User: The target is a G domain-containing protein from Flavobacteriales.

Target sequence: MKKILIVKGVSDAGKSTIINQVNDWVLANYTNTNTITIEGNGVDRYGYIQVGRFRIGFISEGDTYEHVKLRLDELHLLDCDVIVCASRTRLSSFTAVWEFINLHNTVRLTYLHRFINVFFPANTPQTDLVVKELQTWLTGLEKL

Starting minibinder: QKIMLIILDDISEINHGIVFILNFMLAHTSSPEEKKLIKSMIKKTEELIVLNDKLYEEVKKQQ

Modelled complex:
Amino acid sequence: MKKILIVKGVSDAGKSTIINQVNDWVLANYTNTNTITIEGNGVDRYGYIQVGRFRIGFISEGDTYEHVKLRLDELHLLDCDVIVCASRTRLSSFTAVWEFINLHNTVRLTYLHRFINVFFPANTPQTDLVVKELQTWLTGLEKL
Amino acid sequence: QKIMLIILDDISEINHGIVFILNFMLAHTSSPEEKKLIKSMIKKTEELIVLNDKLYEEVKKQQ
């Protein structure tokens, strides 16, 4: 069973910061990692981390429909076991995420999906709680 | 007003989830009568999504 974890929030909610921190945490807390960065400028990261036999995809920019749609499709074709992405709360990238869920889960449940909501601006104590929640979802996946 | 926008975002997530579940049901039923009802439920839920988006924009204008 694959997984998609969606950090959902308004613009400026700190979605990319949260996802980038989780990306850094995976590199710091797992051994035998290989990173493939497909694109990114340090702030907007797109690519995947290979953790042994598992591939974790990351899309930290979540404001535009086209970026999220294209990158989700590419990470799917790269056979990512887990995708961590960002989404707006409505329209734009939120539409792209739901199109992806419907495409892959209607006939066959390919991805277990989970929305993680961000209600606060970046750099608040609640940002740390969202990072910890994502870390919890990613803990123990290497055992599969 | 910000609380209203948060609530409307929550409703949007719920409605999209309902459409997803109904699409899943539609793909896994062979009954013509069940298909007809499920398709009608999808259409009505999609109409609610449109109305929710419109209400969101009206509430946002008040800020």

Reply: All structures and effects on binding discussed here are computed, not measured.

User: Does mutating the binder's asparagine 23 to histidine and tyrosine 56 to glutamine undermine binding?

Reply: Yes, predicted binding weakens. Originally, Asn23 grazes target Asn102 and Thr106, while Tyr56 rests against target Arg90. This design has no reliable pose, so contacts cannot explain the loss.

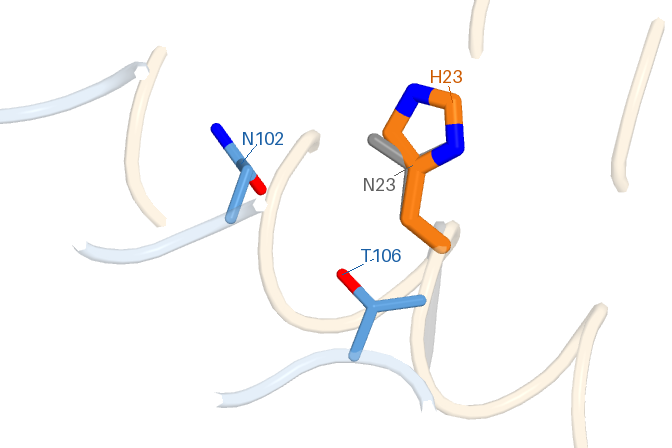
Asparagine 23 to histidine is overlaid on the earlier pose, with the old side chain gray, the new orange, and target Asn102 and Thr106 blue. Dashes in these pictures mark polar contacts in a single prediction; the text goes by what most predictions agree on, which may be fewer bonds.

User: Is binding diminished with asparagine 23 to tyrosine and histidine 28 to serine?

Reply: Yes, it is predicted to diminish. His28 lies against target Val107 and hydrogen-bonds to its backbone. Serine may be too short to do so, but the new pose is uncertain and either mutation could be responsible.

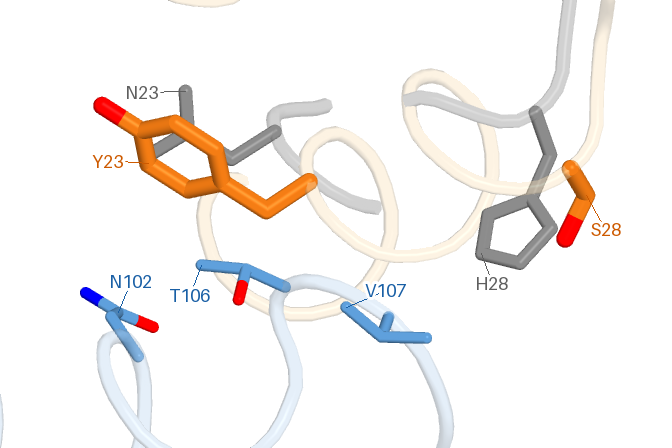
Asparagine 23 to tyrosine and histidine 28 to serine appear with target Asn102, Thr106 and Val107.

User: In what direction, if any, does serine 12 to methionine move binding?

Reply: Sharply upward in the prediction, making this design the incumbent. On the binder's first helix, Ser12 hardly reaches target Phe94, whereas Met12 nestles against both Phe94 and Arg90. The longer, nonpolar side chain probably fills space that serine leaves empty.

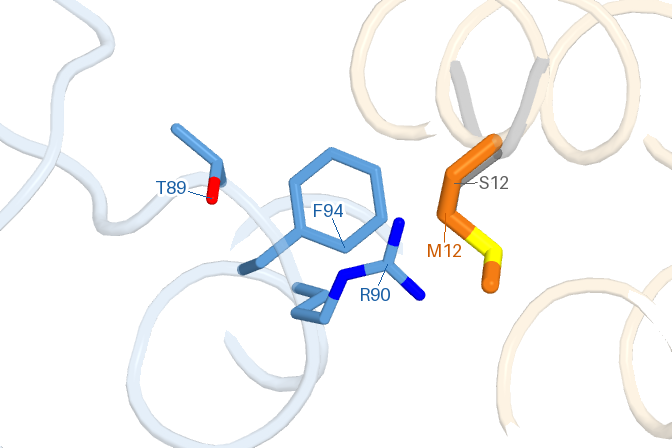
Serine 12 to methionine appears with target Thr89, Arg90 and Phe94.

User: How do glycine 17 to methionine, threonine 29 to serine and leucine 51 to glutamate affect recognition?

Reply: Predicted recognition improves, and all three carry forward. Gly17 only skims target Trp98; Met17 presses against Trp98 and His113. Binder positions 29 and 51 make no lasting contact, so methionine is the likeliest contributor, though it is not isolated. Elsewhere, Asn23 gains a hydrogen bond to target Asn102, and Glu13 loses packing against target Lys8.

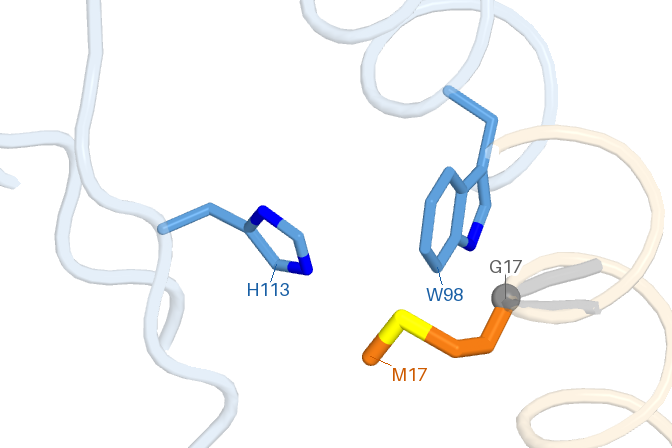
Glycine 17 to methionine appears with target Trp98 and His113.

User: Do isoleucine 42 to arginine and valine 50 to alanine favour or disfavour binding?

Reply: Together they favour predicted binding and join the incumbent. Neither second-helix position steadily touches the target, before or after, so contacts do not explain the gain.

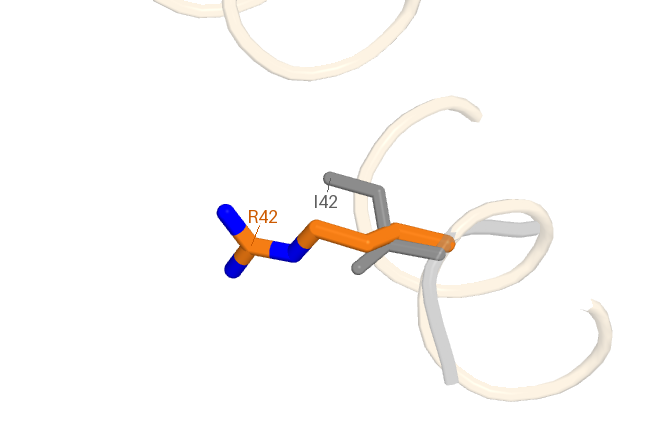
Isoleucine 42 to arginine appears with no target residue nearby.

User: Which way does binding move with methionine 17 to serine, phenylalanine 20 to valine and asparagine 52 to aspartate?

Reply: Steeply downward, as modelled. Ser17 scarcely reaches target Trp98 and His113, and Val20 loses phenylalanine's contacts with target Asn105 and His113. Position 52 trades a hydrogen bond for a salt bridge with target Arg90, while Asp9 loses its hydrogen bond to target Thr89. Shrinking two neighbouring hydrophobic side chains plausibly dominates.

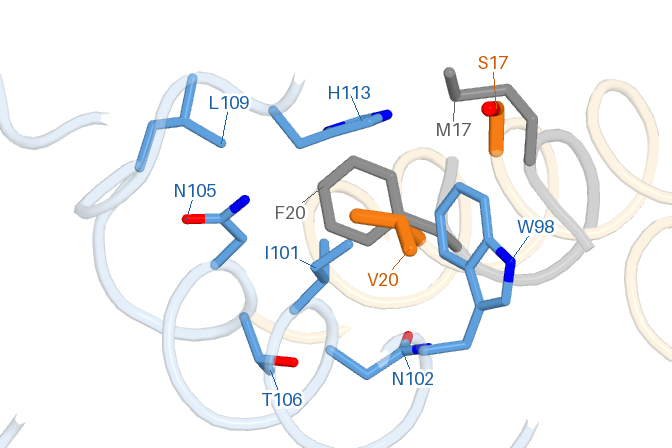
Phenylalanine 20 to valine and methionine 17 to serine appear with target Trp98, Ile101, Asn105 and His113.

User: Does tyrosine 56 to glutamate undermine what the incumbent does well?

Reply: Yes, predicted binding falls greatly. Glu56 still lies against target Arg90 and adds a salt bridge, as does binder Glu57. However, binder Leu8, Asp9 and Asn52 lose their bonds to that arginine, and Lys60 brings a like charge close. Disrupting this network seems to outweigh the new attractions.

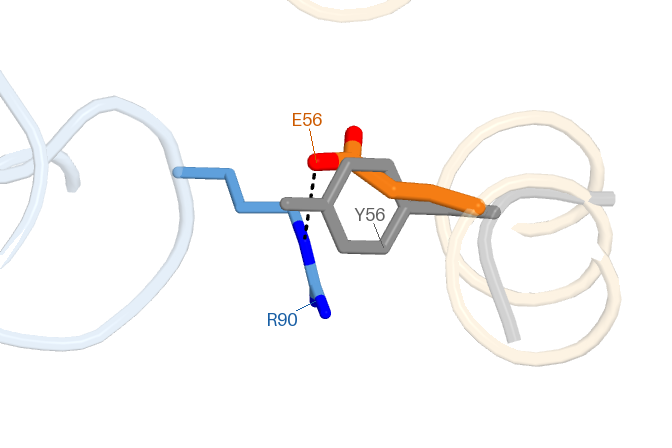
Tyrosine 56 to glutamate appears with target Arg90.

User: Is binding diminished with leucine 8 to phenylalanine and aspartate 9 to serine?

Reply: Yes, greatly, by the prediction. Target Arg90 loses hydrogen bonds with Leu8's backbone and Asn52, plus its salt bridge with Asp9. Phe8 makes no stable contact, and Ser9 hydrogen-bonds to target Lys8 instead of Thr89. A looser hold on the arginine may again be responsible.

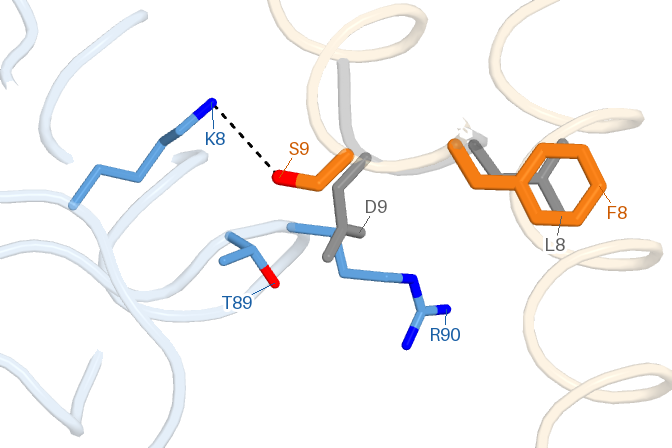
Aspartate 9 to serine and leucine 8 to phenylalanine appear with target Lys8, Thr89 and Arg90.

User: Where, if anywhere, do methionine 12 to asparagine, methionine 17 to glycine and histidine 28 to asparagine move binding?

Reply: Downward, in the model. Asn12 hydrogen-bonds to target Thr89's backbone but leaves Phe94, Gly17 merely brushes target Trp98, and Asn28 lacks the hydrogen bond to target Val107. The new polar contact apparently cannot offset these losses.

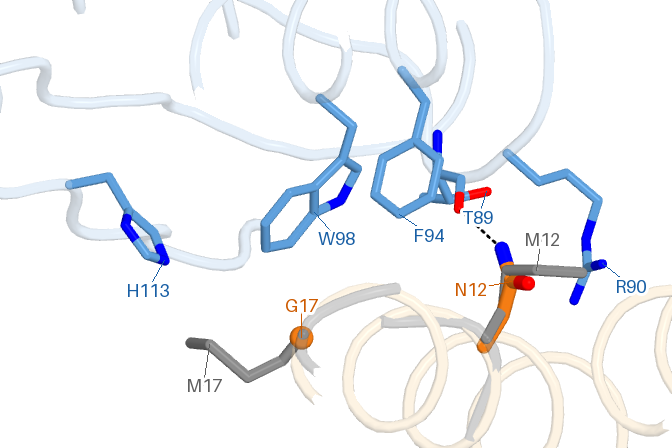
Methionine 12 to asparagine and methionine 17 to glycine appear with target Thr89, Arg90, Phe94, Trp98 and His113.

User: What do glutamate 13 to serine and alanine 27 to leucine do to recognition?

Reply: Predicted recognition suffers badly. Glu13 forms a salt bridge with target Lys8 and leans on Phe115; Ser13 offers only a hydrogen bond to that lysine. Leu27 touches target Val107 as well as Thr106. Losing reach at position 13 may matter, but the effects cannot be separated.

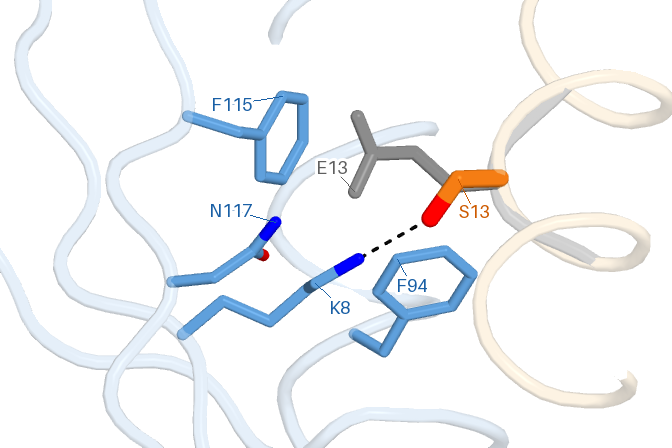
Glutamate 13 to serine appears with target Lys8, Phe94, Phe115 and Asn117.

User: Comment on whether phenylalanine 20 to aspartate and asparagine 23 to aspartate favour or disfavour binding.

Reply: They strongly disfavour predicted binding. Phe20's packing around target Trp98 and Ile101 disappears, as does Asn23's hydrogen bond. The binder shifts, and Met17 loses its contacts too. A largely hydrophobic patch probably cannot repay the cost of stripping water from a carboxylate.

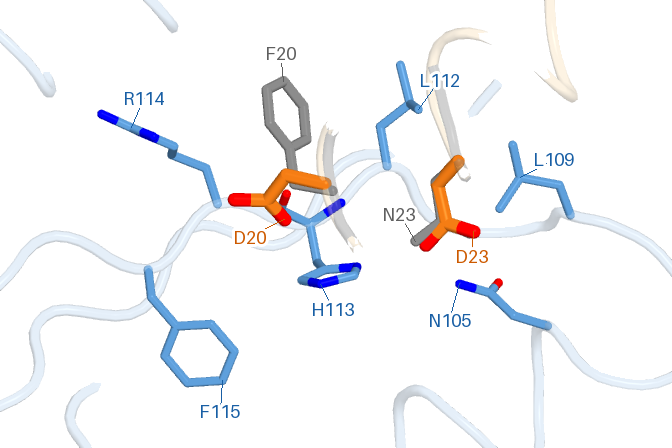
Phenylalanine 20 and asparagine 23, each mutated to aspartate, appear with target Asn105, Leu109 and His113, the old binder overlaid on the new pose.

User: Which direction does binding move with aspartate 53 to leucine?

Reply: Far downward, as computed. Asp53, on the second helix, forms a salt bridge with target Arg90 that leucine cannot make. That loss is a plausible cause, though no dependable pose emerges.

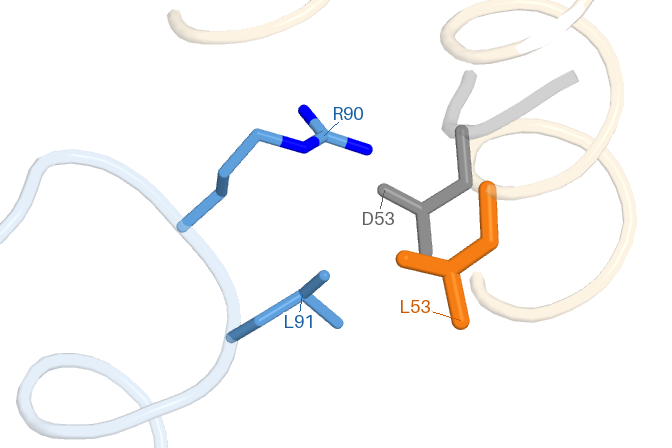
Aspartate 53 to leucine appears with target Arg90 and Leu91.

User: Do asparagine 23 to glutamate, alanine 27 to leucine and aspartate 53 to glutamate undermine the incumbent?

Reply: Yes, predicted binding is much weaker. Glu23 loses the hydrogen bond to target Asn102, although Leu27 adds contact with target Val107 and Glu53 keeps the bridge to target Arg90. These modest changes do not fully explain so large a drop.

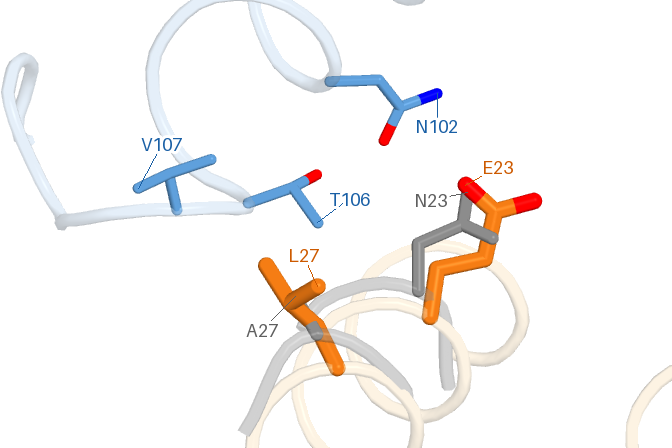
Alanine 27 to leucine and asparagine 23 to glutamate appear with target Asn102, Thr106 and Val107.

User: Is binding diminished with glutamate 13 to phenylalanine?

Reply: No, it is predicted to be about the same, and the incumbent stays. Phe13 gives up the bridge to target Lys8 but meets target Phe94 and Trp98 alongside Phe115. Aromatic packing may balance that loss, along with Ile6 parting from target Phe119 and Met17 from target His113.

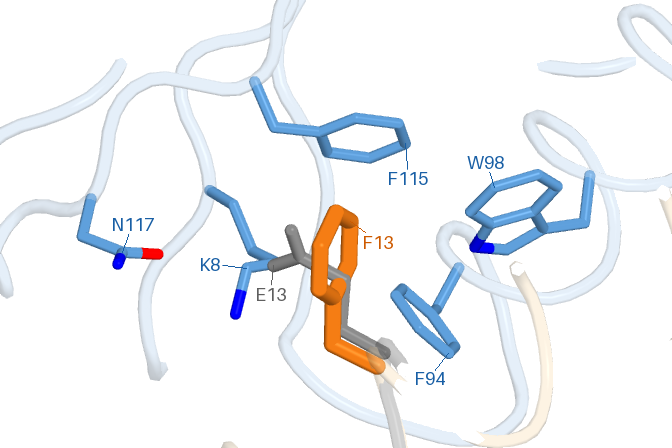
Glutamate 13 to phenylalanine appears with target Lys8, Phe94, Trp98 and Phe115.

User: In what direction, if any, does asparagine 23 to aspartate alone move binding?

Reply: Downward, by the prediction. Asp23 loses the hydrogen bond to target Asn102 and only grazes Thr106. Since the side chains are similar in size, the site seems to prefer a neutral amide, which can donate hydrogen bonds.

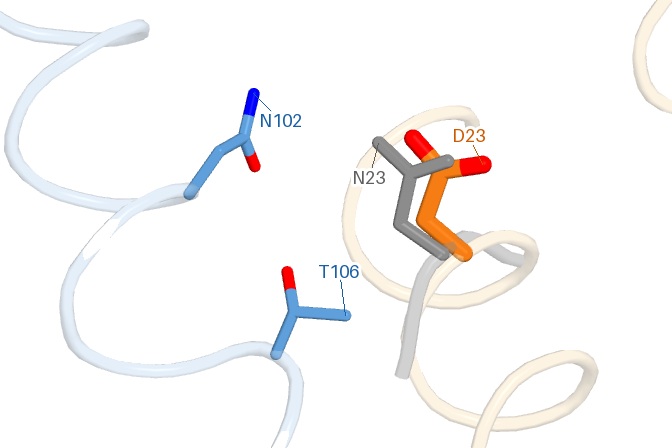
Asparagine 23 to aspartate appears with target Asn102 and Thr106.

User: How does alanine 27 to valine affect recognition?

Reply: Predicted recognition is essentially unchanged, so alanine stays. Val27 keeps contact with target Thr106 and adds Val107, while binder His28 stops packing there and gains a hydrogen bond to Thr106's backbone. The exchanges appear to cancel.

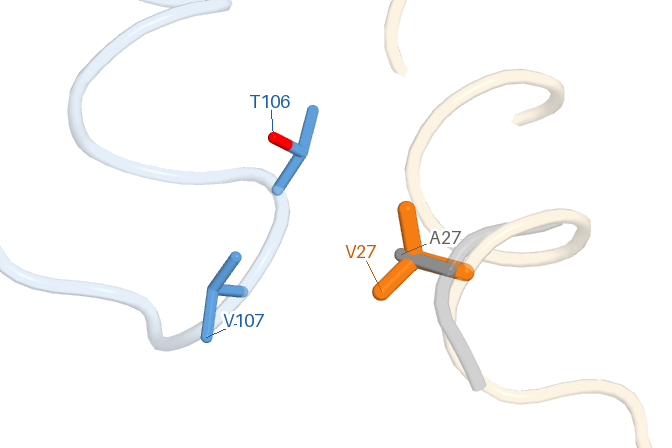
Alanine 27 to valine appears with target Thr106 and Val107.

User: Do leucine 8 to arginine, phenylalanine 24 to methionine and tyrosine 56 to phenylalanine favour or disfavour binding?

Reply: They heavily disfavour modelled binding. Arg8 replaces a backbone hydrogen bond to target Arg90 with a nearby like charge, and Asp9's salt bridge disappears, though Phe56 still rests on that arginine. Met24 keeps target Thr106 but loses Leu109, and binder Met12 and Ala27 also shed contacts. Repulsion and poorer packing may both contribute.

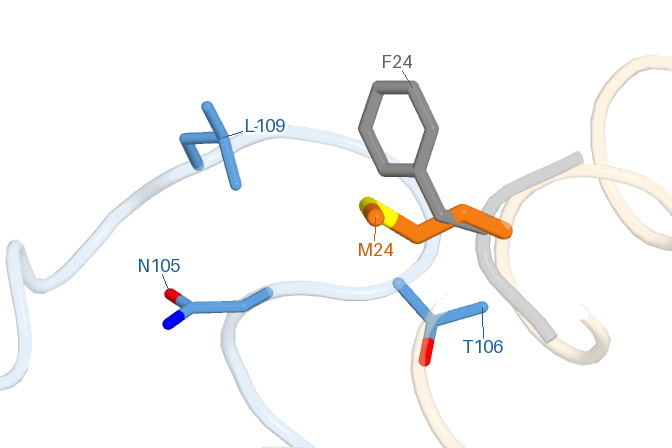
Phenylalanine 24 to methionine appears with target Asn105, Thr106 and Leu109.

User: Which design is best overall?

Reply: The incumbent, carrying Met12, Met17, Ser29, Arg42, Ala50 and Glu51, is predicted to bind far better than the start, with a confidently modelled interface.

Final sequence: QKIMLIILDDIMEINHMIVFILNFMLAHSSSPEEKKLIKSMRKKTEELIAENDKLYEEVKKQQ

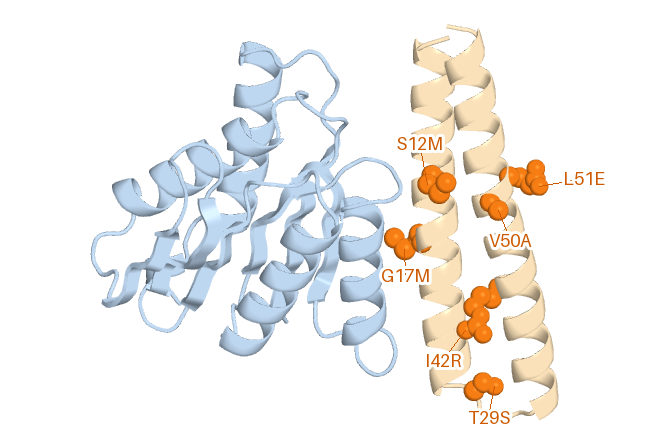
The final complex shows the target in pale blue and the binder in pale orange, with mutated side chains as orange spheres.

User: What does this target want from a binder?

Reply: The predictions favour a first helix that covers target Phe94, Trp98, Ile101 and His113 with large, mostly nonpolar side chains: Met12, His16, Met17 and Phe20. Further along, they favour a neutral amide at 23 for target Asn102, and retain Phe24 and His28 against the target loop from Thr106 to Leu109. Binder position 13 accepts glutamate or phenylalanine, and 27 alanine or valine.

They also favour surrounding target Arg90 with Leu8's backbone, acidic Asp9 and Asp53, polar Asn52 and aromatic Tyr56. Single mutations argue against aspartate at 23, leucine at 53 and glutamate at 56, despite the latter's added salt bridge. Combined mutations caution, less conclusively, against small or charged residues on the hydrophobic patch, leucine at 27, and positive charge beside target Arg90.